The binder covers an exposed strand of small ubiquitin-related modifier (SUMO, from Bilateria), the helix beside it, and the groove between them. The groove is lined with hydrophobic side chains and rimmed with mostly basic ones.

Target sequence: MGDEKKSNETEHINLKVLGQDNAVVQFKIKKHTPLRKLMGAYCERAGLSMQVVRFRFDGTPINETDTPTSLGMEEGDTIEVYQQQTGGYC

Starting 70-residue minibinder: SPYFPEYSVDVIGFDVYRRNGKYHAKAILIDENDRRVEFYVGSADDESEIDELYERAKEVVREYLRRRRQ

Computed backbone of the complex, before any changes:
């Protein structure tokens, strides 16, 4: 109720995306924006296909339609990236 | 685009990567229409400067968005 002076529906939060090589990419994303946009930006930067990577928050897989709000993400939270295991059946 | 100043930015990425013995910083913006804009921010010789590179990238993005708001 006391947030009338803020346009907080468009407020960004800071998230970190941690790769398997311990490289971190920092993102700011609107709380109601689908995480597919963040995941897509990460994949394009890393030269990876969305088909071969998985994103997790607190151990839980992130779906493309999830948002920071829907997953209860908070300022400074980390998203972990794992490449899909493809050994043995190529 | 006649409405370029009206862009609302959904995602901003800050990437620091190593290339040719230096650390480089880029900023990535994704707007509401899935348009991607990238900025090369700068470089540094030493790993101890990575946090400063992130801060520079944030400033570049703030200035870009300030000019867009007009």

The binder's first strand pairs with the target's strand along Q26 to K30. All structures and effects described here come from a computed model and have not been checked by experiment. Each mutant is made from, and compared with, the template: the best design up to that point.

## D10S, E32D, Y54F

Binder D10 forms salt bridges with target K30 and K37, which E32 only grazes. Binder Y54 rests on target Q26 and hydrogen-bonds to the V24 backbone. The model suggests these replacements may render the binder less potent than the template.

S10 keeps the strand pairing and hydrogen-bonds to target K37, but forms no salt bridge. D32 picks one up with target K30, while F54 loses the bond to V24. Removing a well-placed acid from between the lysines may be the main cost.

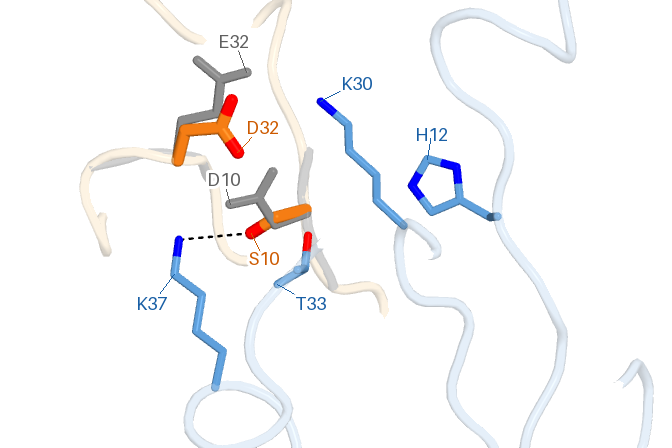
D10S and E32D near target K30, T33 and K37, with old side chains gray, new ones orange and target residues blue. Each close-up shows one of several predicted models, with close polar atoms joined by dashes; only those that persist from model to model count as bonds in the text.

## V11F, I12F, F14L

Binder V11 sits among target F27, I29, K37 and L38, while I12 and F14 pair with the target strand and lie against K28. The binder carrying these replacements is predicted to fall far short of the template.

The model cannot place it reliably, so its contacts are unknown. One plausible cause is that a phenyl ring overfills the valine's pocket. The template stays.

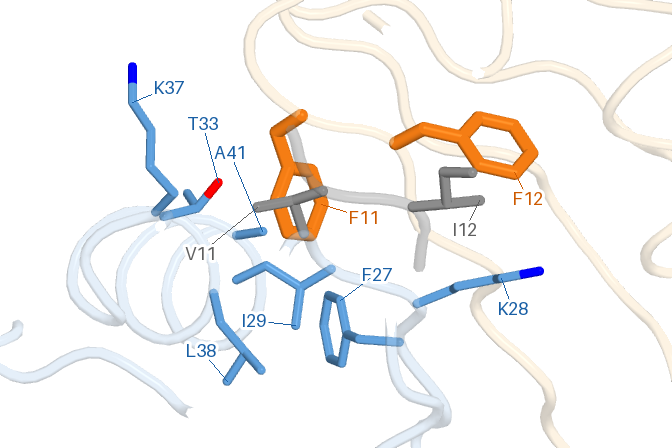
V11F and I12F with target F27, K28, I29 and L38.

## V9D, V11L, D15Q

Binder V9 makes a backbone hydrogen bond to target H12, V11 occupies the groove, and D15 meets target V25 and forms a salt bridge with R45. The predicted result for binding is a large loss.

No dependable bound structure emerges. Leucine reaches farther than valine and favors a strand less, and glutamine cannot form a salt bridge; either could contribute.

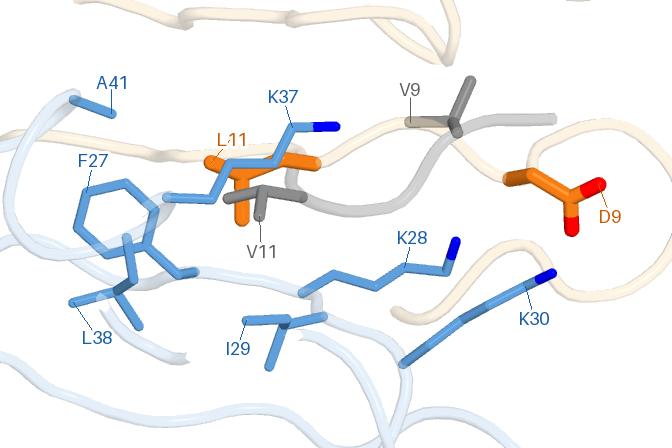
V11L and V9D with target F27, I29, K30 and K37.

## G13M

Binder G13, in the middle of the paired strand, only skims target Q26 and F27. Bearing G13M, the binder is predicted to bind much more strongly.

M13 reaches target V25, F27, A41 and R45. Its long, flexible, nonpolar side chain probably fills space between strand and helix that glycine leaves empty. Elsewhere, binder Y7 meets target T10 and the D31 backbone bonds to target K37, while binder D15 and R36 lose their packing against target V25 and E44, respectively. This mutant becomes the template.

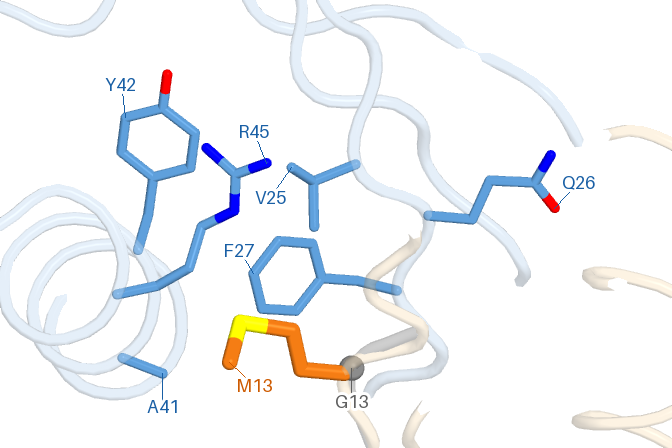
G13M among target V25, F27, A41 and R45.

## I12T

Binder I12 pairs with the backbone of target K28 and leans on that residue. Basically, I12T leaves predicted binding where it is.

T12 keeps the backbone pairing but loses the side-chain contact. Threonine is also β-branched and suits a strand, so backbone geometry seems to matter more here than hydrophobic contact. The template keeps I12.

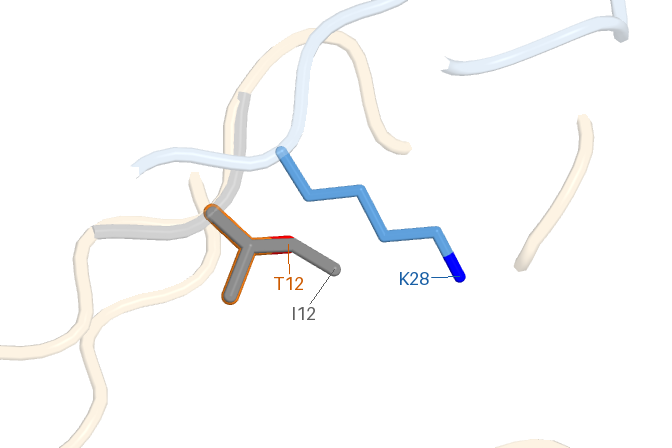
I12T beside target K28.

## F14Y, E32K, Y54F

Binder F14 lies over target Q26 and K28, and E32 brushes K30 and K37. Binder Y54 touches target Q26 and bonds to the V24 backbone. With these replacements introduced, predicted affinity rises.

Y14 keeps its pairing and packing with target Q26 but leaves K28. K32 only grazes target K37, F54 gives up the bond to V24, and binder Y7 loses target T10. These contacts do not explain the gain. All three replacements enter the template.

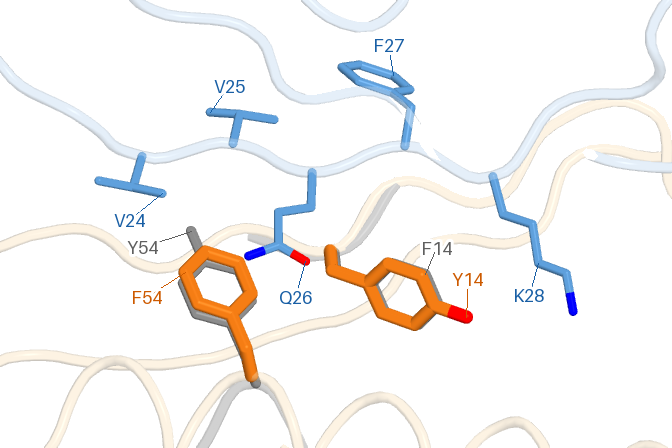
F14Y and Y54F with target V24, Q26 and K28.

## V11Y, Y14Q, V16W

Binder V11 nestles against target F27, I29 and K37, Y14 covers Q26, and V16 is just within reach of R45. These replacements may render the binder far less potent, according to the model.

The complex is too uncertain to read. Every mutant so far that enlarges position 11 fares this way, which suggests a tight pocket, although each also carries other changes.

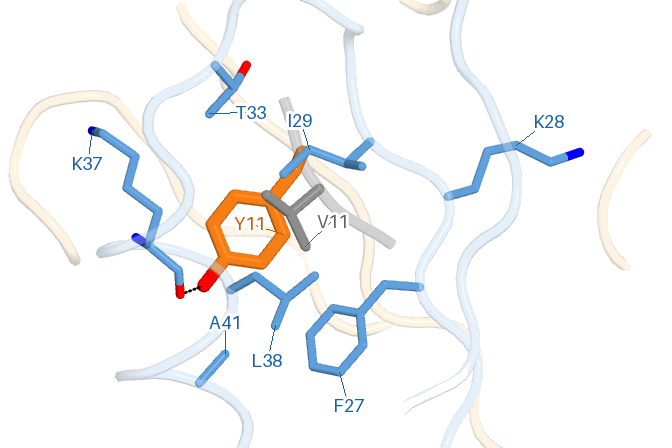
V11Y with target F27, I29, K37 and L38.

## K26R, E55R, R68H

Binder K26, on the second strand, and E55 and R68, on the helix, make no lasting contact with the target. The binder carrying these replacements is predicted to roughly match the template.

R26 just reaches target R45, while R55 and H68 stay clear. The charge changes probably lie too far from the interface to matter, and none is kept.

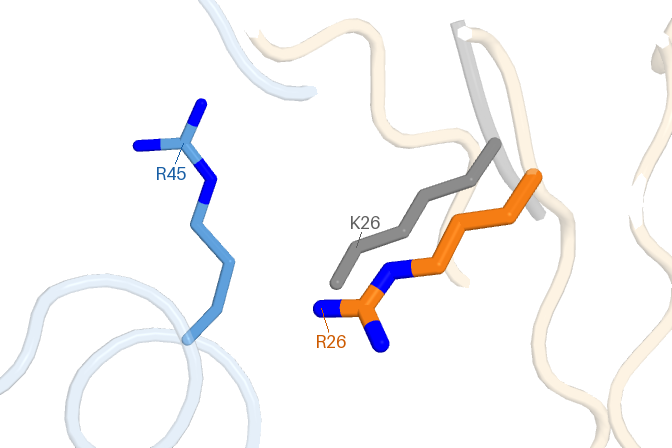
K26R near target R45.

## I12V, Y14F, Y17F

Binder I12 and Y14 pair with and rest on target K28 and Q26, respectively, while Y17 skims R45. For this mutant, the computed result is a loss of binding relative to the template.

V12 keeps the isoleucine's contacts, F14 adds target F27 and K28, and F17 loses touch with the target. Binder V16 now pairs with target V24, and F54 meets V25. The added contacts do not account for a loss. Still, tyrosine at 14 accompanies an earlier gain and its removal accompanies this decline, hinting that it is preferred.

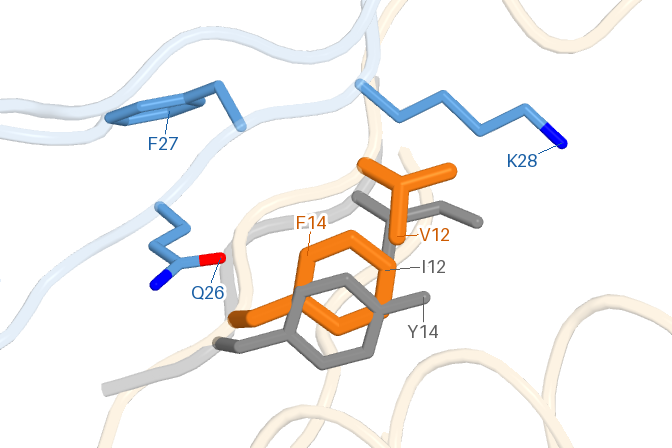
Y14F and I12V with target Q26, F27 and K28.

## M13V, D15F, F54Y

Binder M13 spans the groove, D15 forms a salt bridge with target R45, and F54 rests on Q26. Bearing these replacements, the binder is expected to bind much less strongly.

V13 reaches only target F27. F15 lies against target R45 without the charge pairing, and Y54 regains the bond to V24. That bond apparently cannot offset a partly emptied groove and a lost salt bridge.

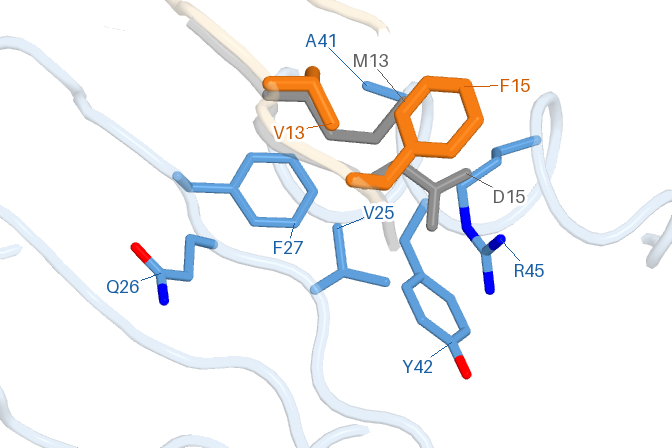
M13V and D15F with target V25, F27, A41 and R45.

## R56L

Binder R56 is a helix residue that does not engage the target. Basically, R56L moves predicted binding neither up nor down.

L56 also stays clear, which probably explains why trading a charge for a hydrophobic group matters so little. The template keeps R56.

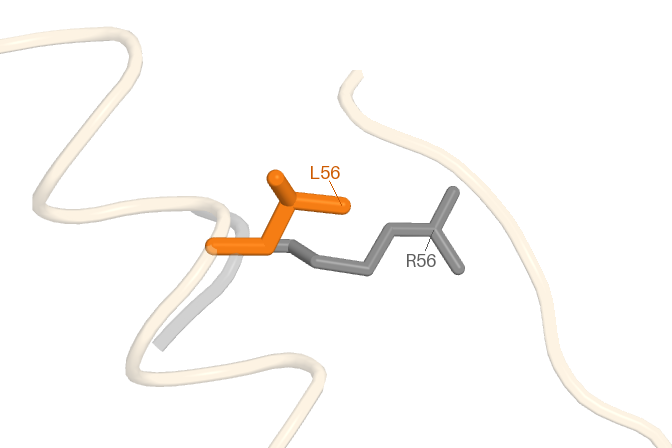
R56L, with no target residue close enough to draw.

## K26R

Binder K26 has no persistent partner on the target. With K26R introduced alone, predicted affinity holds about steady.

R26 again grazes target R45. The replacement preserves the charge, and a glancing encounter between arginines probably offers little. It is not adopted here.

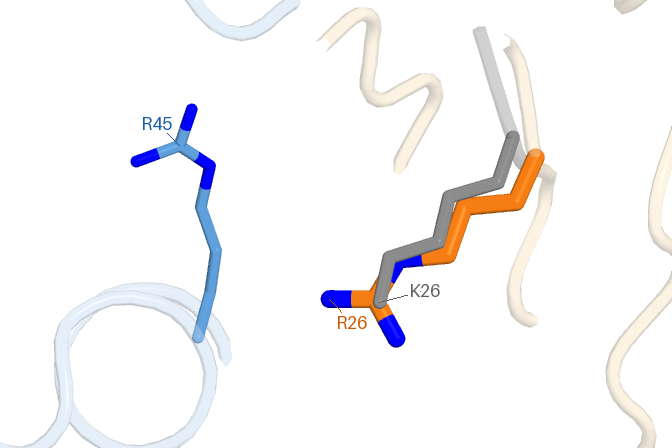
K26R beside target R45.

## S8A, M13A, K32R

Binder S8 and K32 lightly touch target K30 and K37, respectively, while M13 contacts V25, F27, A41 and R45. The model suggests these replacements may render the binder less potent.

A8 and R32 remain peripheral, but A13 retains only target F27. As with valine, a short side chain misses the target's helix, making position 13 the likeliest source of the loss.

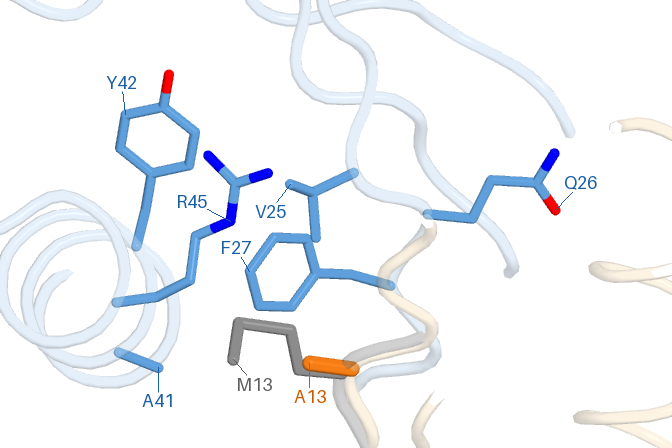
M13A with target V25, F27, A41 and R45.

## D15Q, V16L, F54N

Binder D15 pairs its charge with target R45, V16 skims the same arginine, and F54 lies against Q26. The binder carrying these replacements is predicted to underperform the template by a wide margin.

Q15 still touches target R45 and the L16 backbone hydrogen-bonds to it, but the salt bridge is gone. N54 leaves the interface. Every mutant lacking D15 fares far worse, suggesting that the acid matters, though losing the ring at 54 may contribute here.

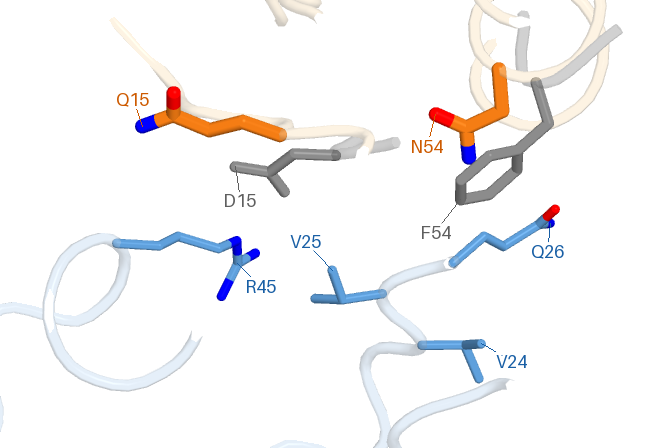
D15Q and F54N with target V24, Q26 and R45.

## K26R, D31G, L65F

Binder D31 hydrogen-bonds through its backbone to target K37, while K26 and L65 have no regular target partner. Binding for this mutant is computed to show a gain over the template.

G31 keeps the backbone bond, R26 grazes target R45, and F65 stays off the target. Binder D34 loses its salt bridge with target K37. The contacts offer no explanation. Since K26R alone is neutral, D31G or L65F may act through the binder's own fold. All three are carried forward.

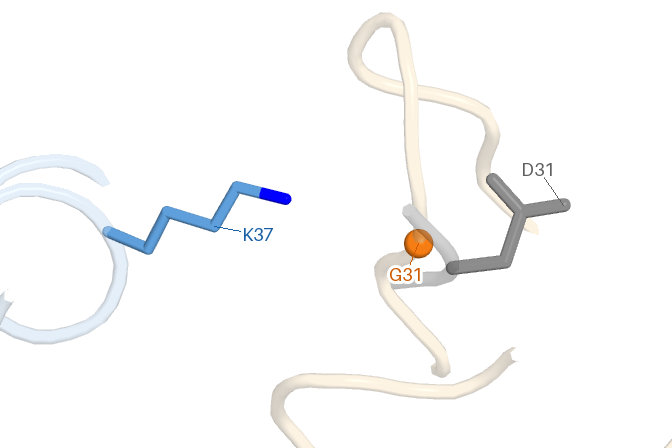
D31G beside target K37.

## Y7D, S8Q, F54Y

Binder Y7 bonds through its backbone to target K30, S8 brushes that lysine, and F54 rests on Q26. Bearing these replacements, the binder is predicted to bind with about unchanged strength.

D7 keeps the backbone bond, Q8 loses contact, and Y54 restores the hydrogen bond to target V24. The loop's side chains and the hydroxyl at 54 seem to count for little. The template stays.

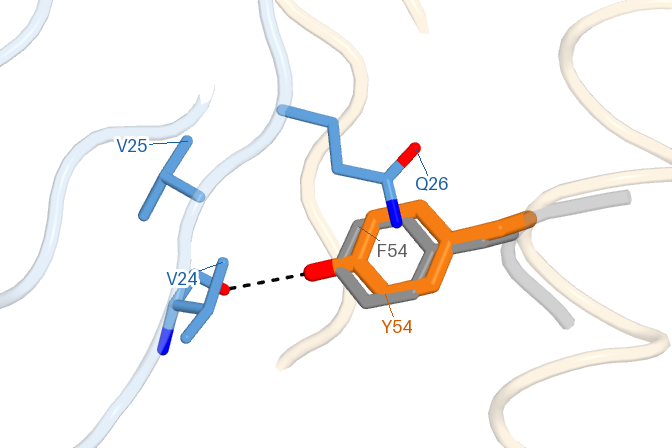
F54Y with target V24, V25 and Q26.

## Y7W, G31Q, F54V

Binder Y7 and G31 make backbone hydrogen bonds to target K30 and K37, respectively, and F54 covers Q26. Basically, these replacements leave predicted binding level.

W7 and Q31 preserve those bonds, presumably because they need no particular side chain, while V54 only skims target V24 and Q26. Target K37 loses its salt bridge with binder D10 but gains one with D34, plus a bond to the K32 backbone. These shifts may balance out, and the replacements are not kept.

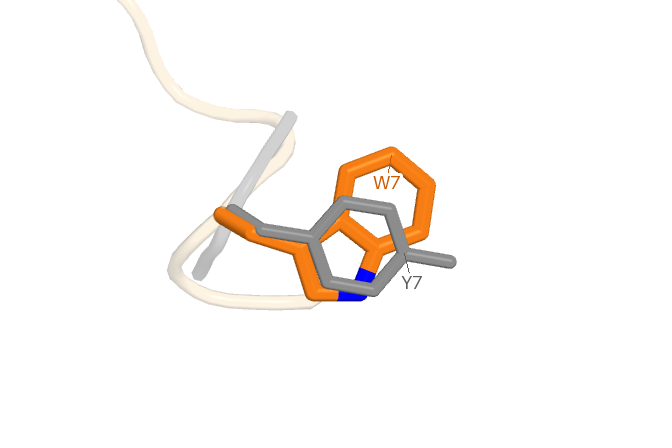
Y7W, with no target residue close enough to draw.

## The resulting design

The best design overall carries G13M, F14Y, K26R, D31G, E32K, Y54F and L65F. It is predicted to bind far better than the starting design, and its interface is modelled with confidence.

Final sequence: SPYFPEYSVDVIMYDVYRRNGKYHARAILIGKNDRRVEFYVGSADDESEIDELFERAKEVVREYFRRRRQ

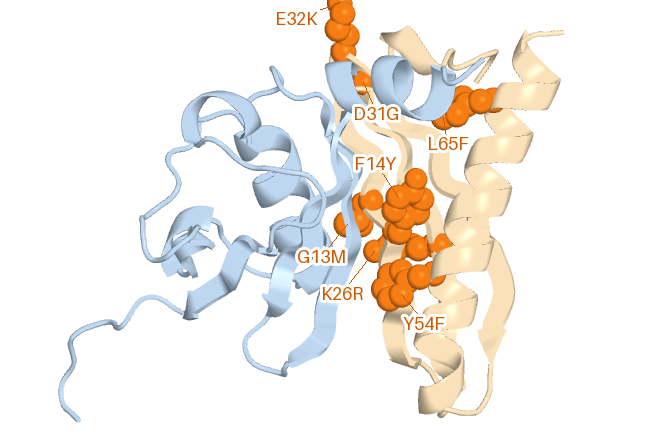
The final complex, with the target pale blue, the binder pale orange and side chains that differ from the start as orange spheres.

## What this target wants

The predictions favor a strand whose positions 10, 12 and 14 pair with the backbone of target K30, K28 and Q26. Between them, a compact valine at 11 fits against target F27 and I29, and a long methionine at 13 spans the groove to A41 and R45. Methionine has the clearest support, since it brings a large predicted gain on its own.

Acids are favored at both ends: binder D10 for target K30 and K37, and D15 for R45. Position 12 accepts isoleucine or threonine, and 14 leans toward tyrosine. Around this core, binder F54 and K58 meet target Q26, and binder R36 forms a salt bridge with target E44. Positions 7, 31 and 54 appear to allow some variety.

The model argues against larger side chains at 11, short ones at 13, and removal of the acids at 10 and 15, though much of that evidence comes from combined replacements.